Researcher: The target is a DUF3575 domain-containing protein from a Flavobacteriaceae bacterium.

Target sequence: MKKLILLFTLLFVITLNAQEQPQETPLVNEIKLNVGYSLLAVPEFSFERILNEESSVGISLAVSIDNDVDLNYILTPYYRFFFGKKHAAGFFIEGNAAVFSEQYNFKNETGFGLGIAVGGKFLSKRNWIGELHLGLGRTLINEDKIAEAYPRVGISIGKRF

Starting minibinder: GILLIMLAQLLMKLVELILAVTDYFLDRRDNRHLNKIVSNLKKNGGNPRRIRRIIRREIRQIARRRRRRIRYRQRVRRRLIRVFRIILD

Predicted structure:
Amino acid sequence: MKKLILLFTLLFVITLNAQEQPQETPLVNEIKLNVGYSLLAVPEFSFERILNEESSVGISLAVSIDNDVDLNYILTPYYRFFFGKKHAAGFFIEGNAAVFSEQYNFKNETGFGLGIAVGGKFLSKRNWIGELHLGLGRTLINEDKIAEAYPRVGISIGKRF
Amino acid sequence: GILLIMLAQLLMKLVELILAVTDYFLDRRDNRHLNKIVSNLKKNGGNPRRIRRIIRREIRQIARRRRRRIRYRQRVRRRLIRVFRIILD
């Protein structure tokens, strides 16, 4: 008798604790599509991980799908610092690096550069992302066969999860 | 609505900015490459017929790349016009 009462009491307590208060887990991941680059036939996808309320890291991959574009692809790891009061949203500055491939005289040439950008990120109540960013980077290798600068520009839409 | 028209105009201006900046740096790349070739040919001297052939070949490649960019920009602009028509509907 007492063992069954203790067991039911323990299960009841565990059940009450399992009826947890809603845990507000901050969403920390974003996936985004650069709509501007998509119109240029160079779709760009980004994954961003929020580190805290003021900073994030991410990576972007843009791939050319038009045969007349010199760019084959650009891979852009980046770090952002946010000045807003909301979780990794609002005005930001960005430092980035880029590894990219460009066609020159029927040959693929590898580029590498470092860049900066500024922008704004807008977060909706349903965790949709709108983003505008504008920046440039400087190519550090193959400067006679590759453009000396690369753009870091976009209007992006995405989702935080 | 007014918001959609403003976003469409922003998108169009952004795309044109990207095209203009990209053209500027690609033209600078082509000029740097041609100047490097000319400088090397002046240093090394050599057969004038070979020198002229090399320079003509590089100029033809610059023209080919410019024609490709013109075709690409035309495709982009046609796509922009289509997007603008959808937004106005």

Modeller: Every structure and outcome here is computed, and none is measured.

Researcher: What does Phe25 to Leu do in the binder's first helix?

Modeller: Predicted affinity is about the same. Both side chains rest against the target's Glu148 and Ala149, so the aromatic ring seems dispensable. The starting design remains the running best.

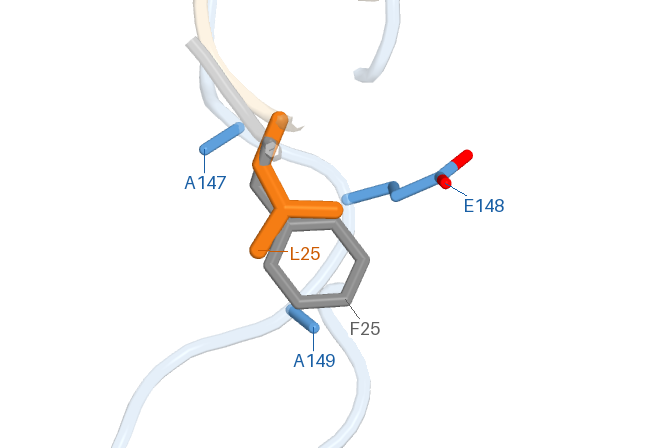
Phe25 to Leu beside target Glu148 and Ala149, with the old side chain gray, the new one orange and target residues blue. Here and below, any dashes link polar atoms that lie close in one sampled model; the text counts only contacts that most of the models share.

Researcher: And Leu14 to Met, in the same helix?

Modeller: Predicted binding hardly changes, so leucine stays. Methionine, also hydrophobic, keeps the contacts with target Val153 and Ile155, though it loses Gly154.

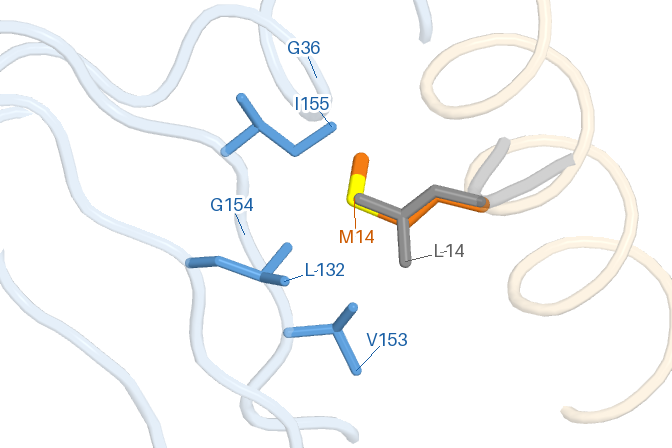
Leu14 to Met near target Val153, Gly154 and Ile155.

Researcher: What about Gln61 to Met, in the second helix?

Modeller: It is computed to be neutral and is not kept. Methionine settles against target Asn105 and Phe106, which glutamine only grazes. Some first-helix contacts disappear, however, which may offset any gain.

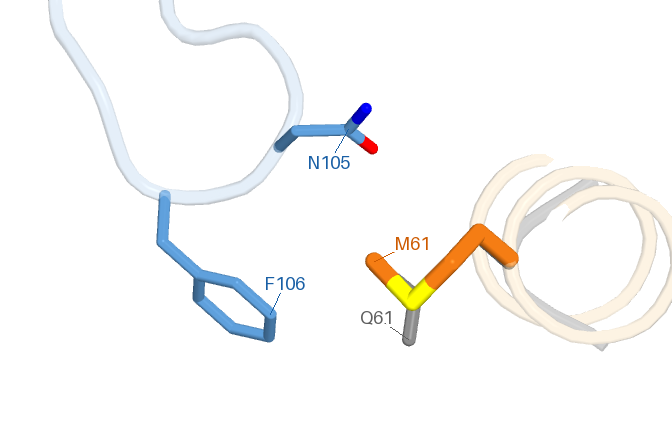
Gln61 to Met beside target Asn105 and Phe106.

Researcher: How does Tyr72 to Ile fare, further along that helix?

Modeller: Predicted binding is weaker, so tyrosine stays. Tyrosine hydrogen-bonds to the backbone of target Leu40 and lies against Leu40, Asp66 and Val69. Isoleucine's side chain cannot form that bond and meets only Asp68 and Val69. The salt bridge from binder Arg29 to target Asp70 also goes.

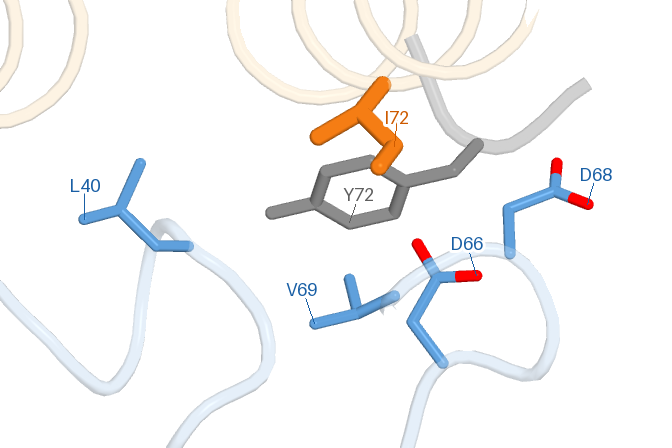
Tyr72 to Ile among target Leu40, Asp66, Asp68 and Val69.

Researcher: What happens with Lys36 to Ala, in the first helix?

Modeller: Predicted affinity holds level, and the running best is unchanged. Alanine gives up lysine's salt bridge to target Asp144, suggesting that this pair contributes little.

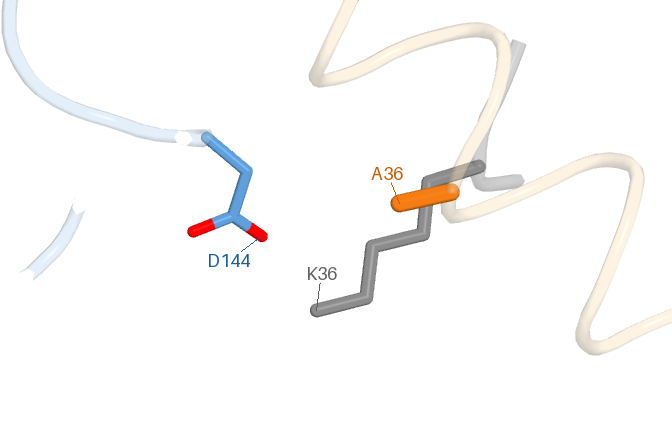
Lys36 to Ala beside target Asp144.

Researcher: And Tyr72 to His, in the second helix?

Modeller: The modelled interface improves, and this variant becomes the running best. Histidine keeps the hydrogen bond to the target's Leu40 backbone and the contacts with Leu40, Asp66 and Val69. Meanwhile, binder Leu11, Leu14 and Val15 gain contacts with target Val35, Leu132 and Gly36, respectively. The smaller ring may let the first helix sit more snugly.

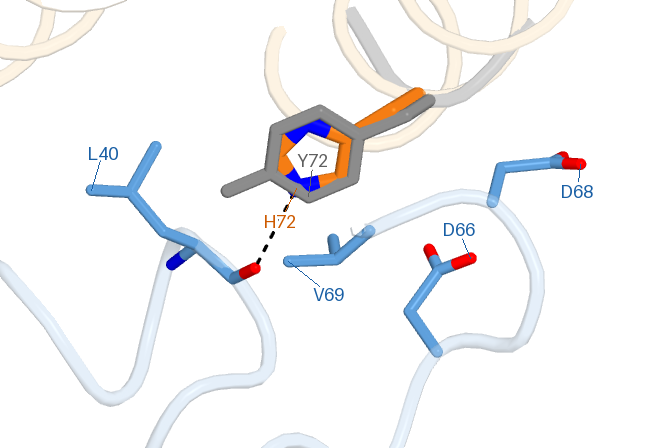
Tyr72 to His near target Leu40, Asp66 and Val69, with the old binder laid onto the new pose.

Researcher: What does Leu3 to Phe do, near the binder's amino terminus?

Modeller: It makes no appreciable difference to predicted binding and is left out. Neither side chain has a lasting contact with the target.

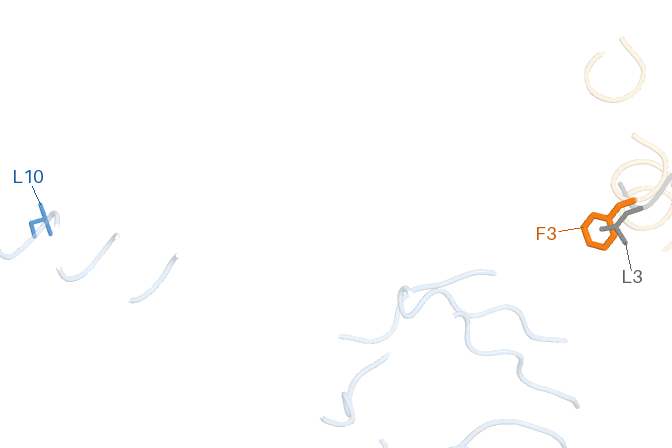
Leu3 to Phe, shown with the target's Leu10.

Researcher: How about His72 to Arg?

Modeller: Predicted affinity is much lower, so histidine stays. Arginine still hydrogen-bonds to the backbone of target Leu40 but no longer nestles against Leu40 or Asp66, and the binder's new contacts with Val35 and Leu132 vanish. Together with the isoleucine result, this suggests that the site prefers a ring and that the hydrogen bond alone is insufficient.

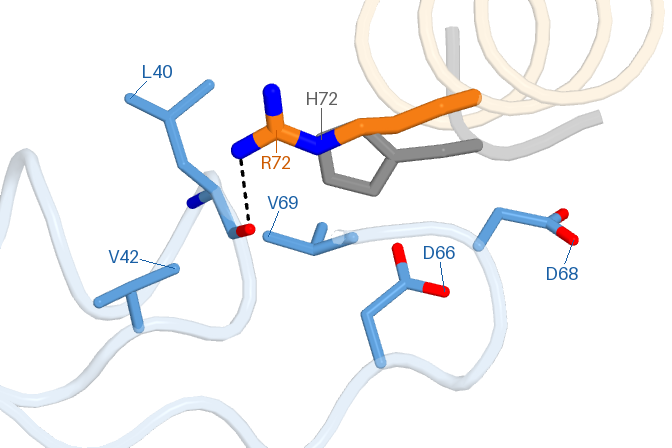
His72 to Arg among target Leu40, Asp66 and Val69.

Researcher: What comes of Leu19 to Val, in the first helix?

Modeller: The mutation is computed to be neutral and is not carried forward. Leucine leans on target Leu40, while the shorter valine scarcely reaches it. Other binder residues also cover Leu40, which may explain the tolerance.

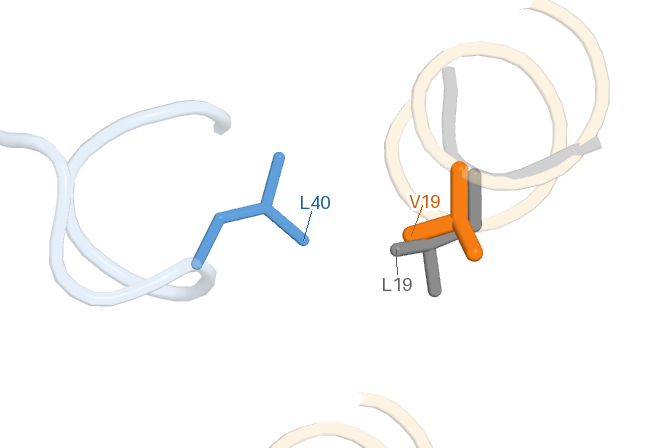
Leu19 to Val beside target Leu40.

Researcher: And Arg75 to Met, in the second helix?

Modeller: The modelled interface deteriorates sharply, so arginine is retained. It forms salt bridges with target Asp66 and Asp68, whereas uncharged methionine only brushes Leu40, Ala41 and Asp66. Depriving that acidic loop of a positive partner is the likely cause, though binder Leu11 and Leu14 also lose hydrophobic contacts.

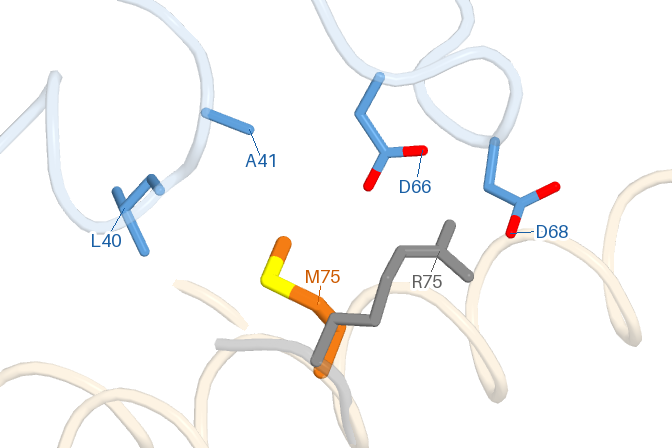
Arg75 to Met near target Leu40, Ala41, Asp66 and Asp68.

Researcher: What about Arg79 to Pro, a turn further on?

Modeller: That is computed to be unfavorable and is dropped. Arginine lies against target Leu39 and hydrogen-bonds to its backbone, while proline makes no persistent contact. Proline also tends to disrupt helices, so either effect could be responsible.

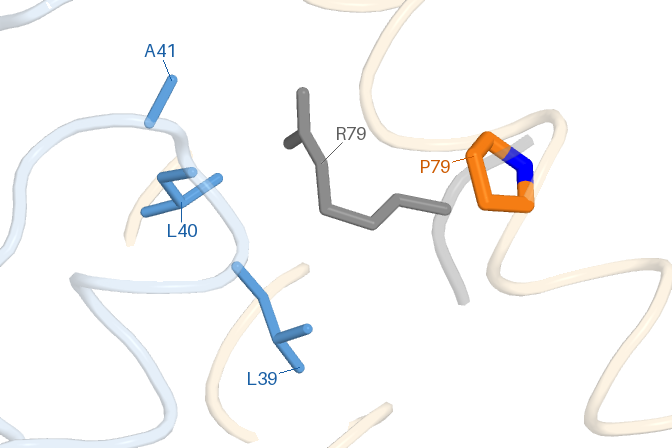
Arg79 to Pro near target Leu39, Leu40 and Ala41.

Researcher: How does Arg64 to Phe do, in the same helix?

Modeller: Predicted binding is comparable, and arginine stays. Either side chain sits against target Phe106, so pairing aromatic rings brings no evident advantage here.

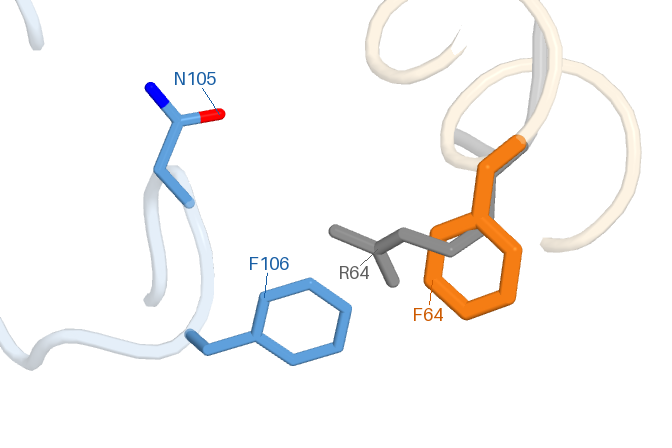
Arg64 to Phe beside target Asn105 and Phe106.

Researcher: What does Ile18 to Thr do, in the first helix?

Modeller: Predicted affinity is higher, and Thr18 joins His72 in the running best. Threonine keeps isoleucine's contacts with target Tyr37 and Leu40 but trades Val153 for Pro151. A smaller branched side chain may fit better. No hydrogen bond from its hydroxyl to the target appears, and the contacts do not fully explain the gain.

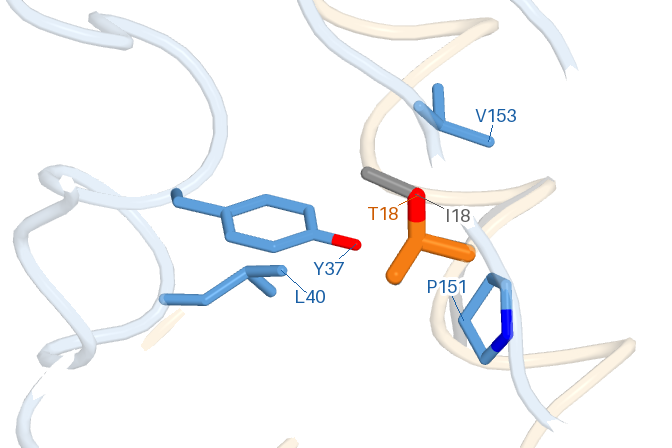
Ile18 to Thr among target Tyr37, Leu40, Pro151 and Val153.

Researcher: And Arg75 to Lys, in the second helix?

Modeller: Predicted affinity is essentially unchanged, so the running best keeps arginine. Lysine preserves the salt bridges to target Asp66 and Asp68, although binder Arg68 loses its own to Asp68. Set beside methionine, this points to positive charge as what matters at position 75.

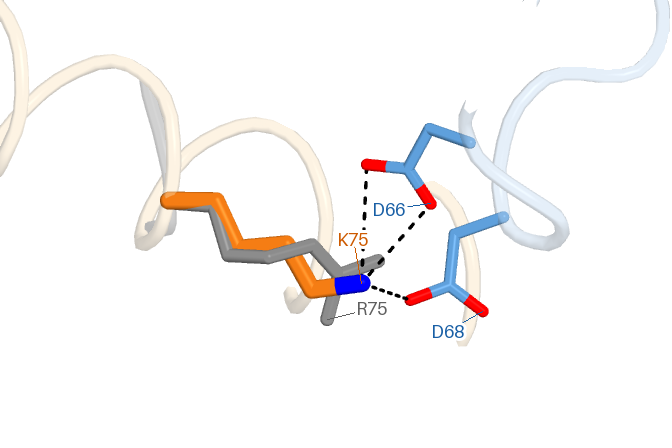
Arg75 to Lys beside target Asp66 and Asp68.

Researcher: What does Gln61 to Met do with Thr18 and His72 in place?

Modeller: It is again computed to be neutral and is set aside. Methionine makes fuller contact than glutamine with target Asn105 and Phe106, but added contact there seems to count for little.

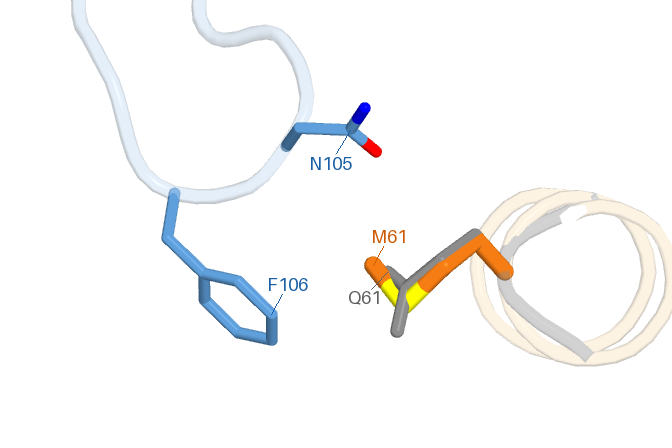
Gln61 to Met near target Asn105 and Phe106.

Researcher: And Leu14 to Met in this background?

Modeller: Predicted binding stays level, and leucine remains. Both residues touch target Leu132, Val153 and Ile155, so this hydrophobic patch appears to accept either shape.

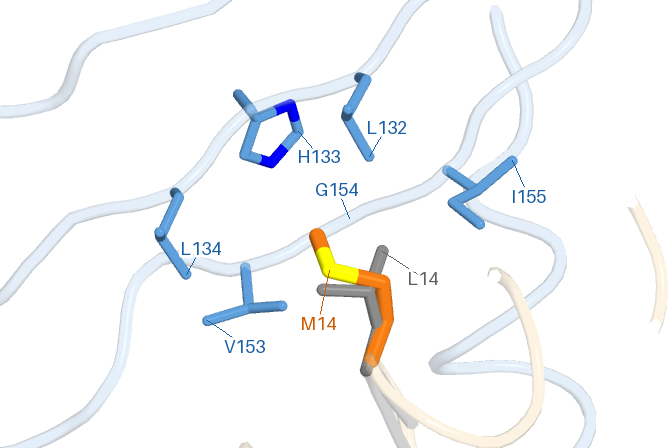
Leu14 to Met near target Leu132, Val153 and Ile155.

Researcher: What about Asp89 to Asn, at the binder's carboxyl terminus?

Modeller: Predicted affinity barely moves, and the mutation is not adopted. Neither residue engages the target consistently, which is probably why removing the charge matters so little.

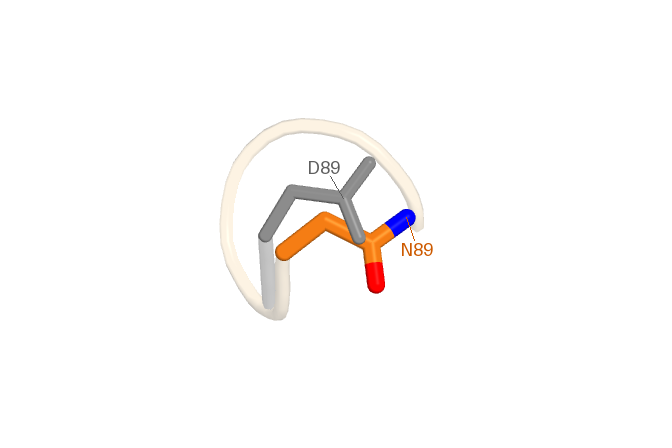
Asp89 to Asn, with no target residue close enough to be drawn.

Researcher: Which design is best overall?

Modeller: The variant carrying Tyr72 to His and Ile18 to Thr. Its predicted binding is far stronger than the starting design's, and its interface is modelled with confidence.

Final sequence: GILLIMLAQLLMKLVELTLAVTDYFLDRRDNRHLNKIVSNLKKNGGNPRRIRRIIRREIRQIARRRRRRIRHRQRVRRRLIRVFRIILD

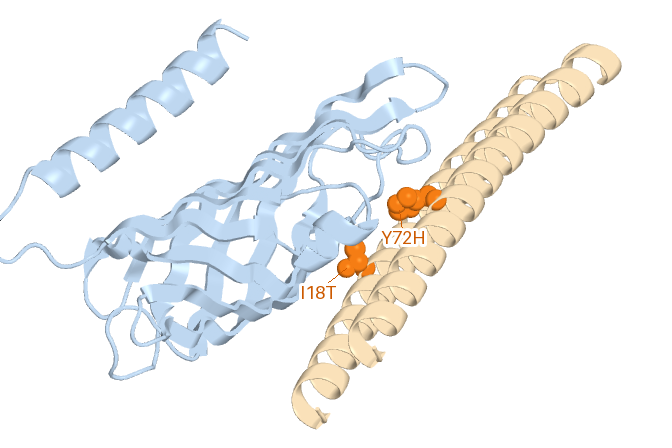
The whole final complex, with the target pale blue, the binder pale orange and the side chains that differ from the start as orange spheres.

Researcher: What does this target want from a binder?

Modeller: The predictions favor a hydrophobic stretch combined with positive charges facing the target's acidic loops. Binder Leu10, Leu11, Leu14, Val15 and Leu19 cover a surface that includes target Leu39, Leu40, Val153 and Ile155, and at neighboring binder position 18, threonine is preferred to isoleucine. Binder Arg28 and Arg32 pair with target Glu148, and Arg68 and Arg71 with target Asp68, though no variant tests those arginines directly.

The clearest preferences lie in the binder's second helix. Position 72 favors a compact ring that can hydrogen-bond, with histidine ahead of tyrosine. Position 75 favors arginine or lysine opposite target Asp66 and Asp68, and Arg79 reaches the backbone of target Leu39. The predictions argue against isoleucine or arginine at 72, losing the charge at 75, and proline at 79.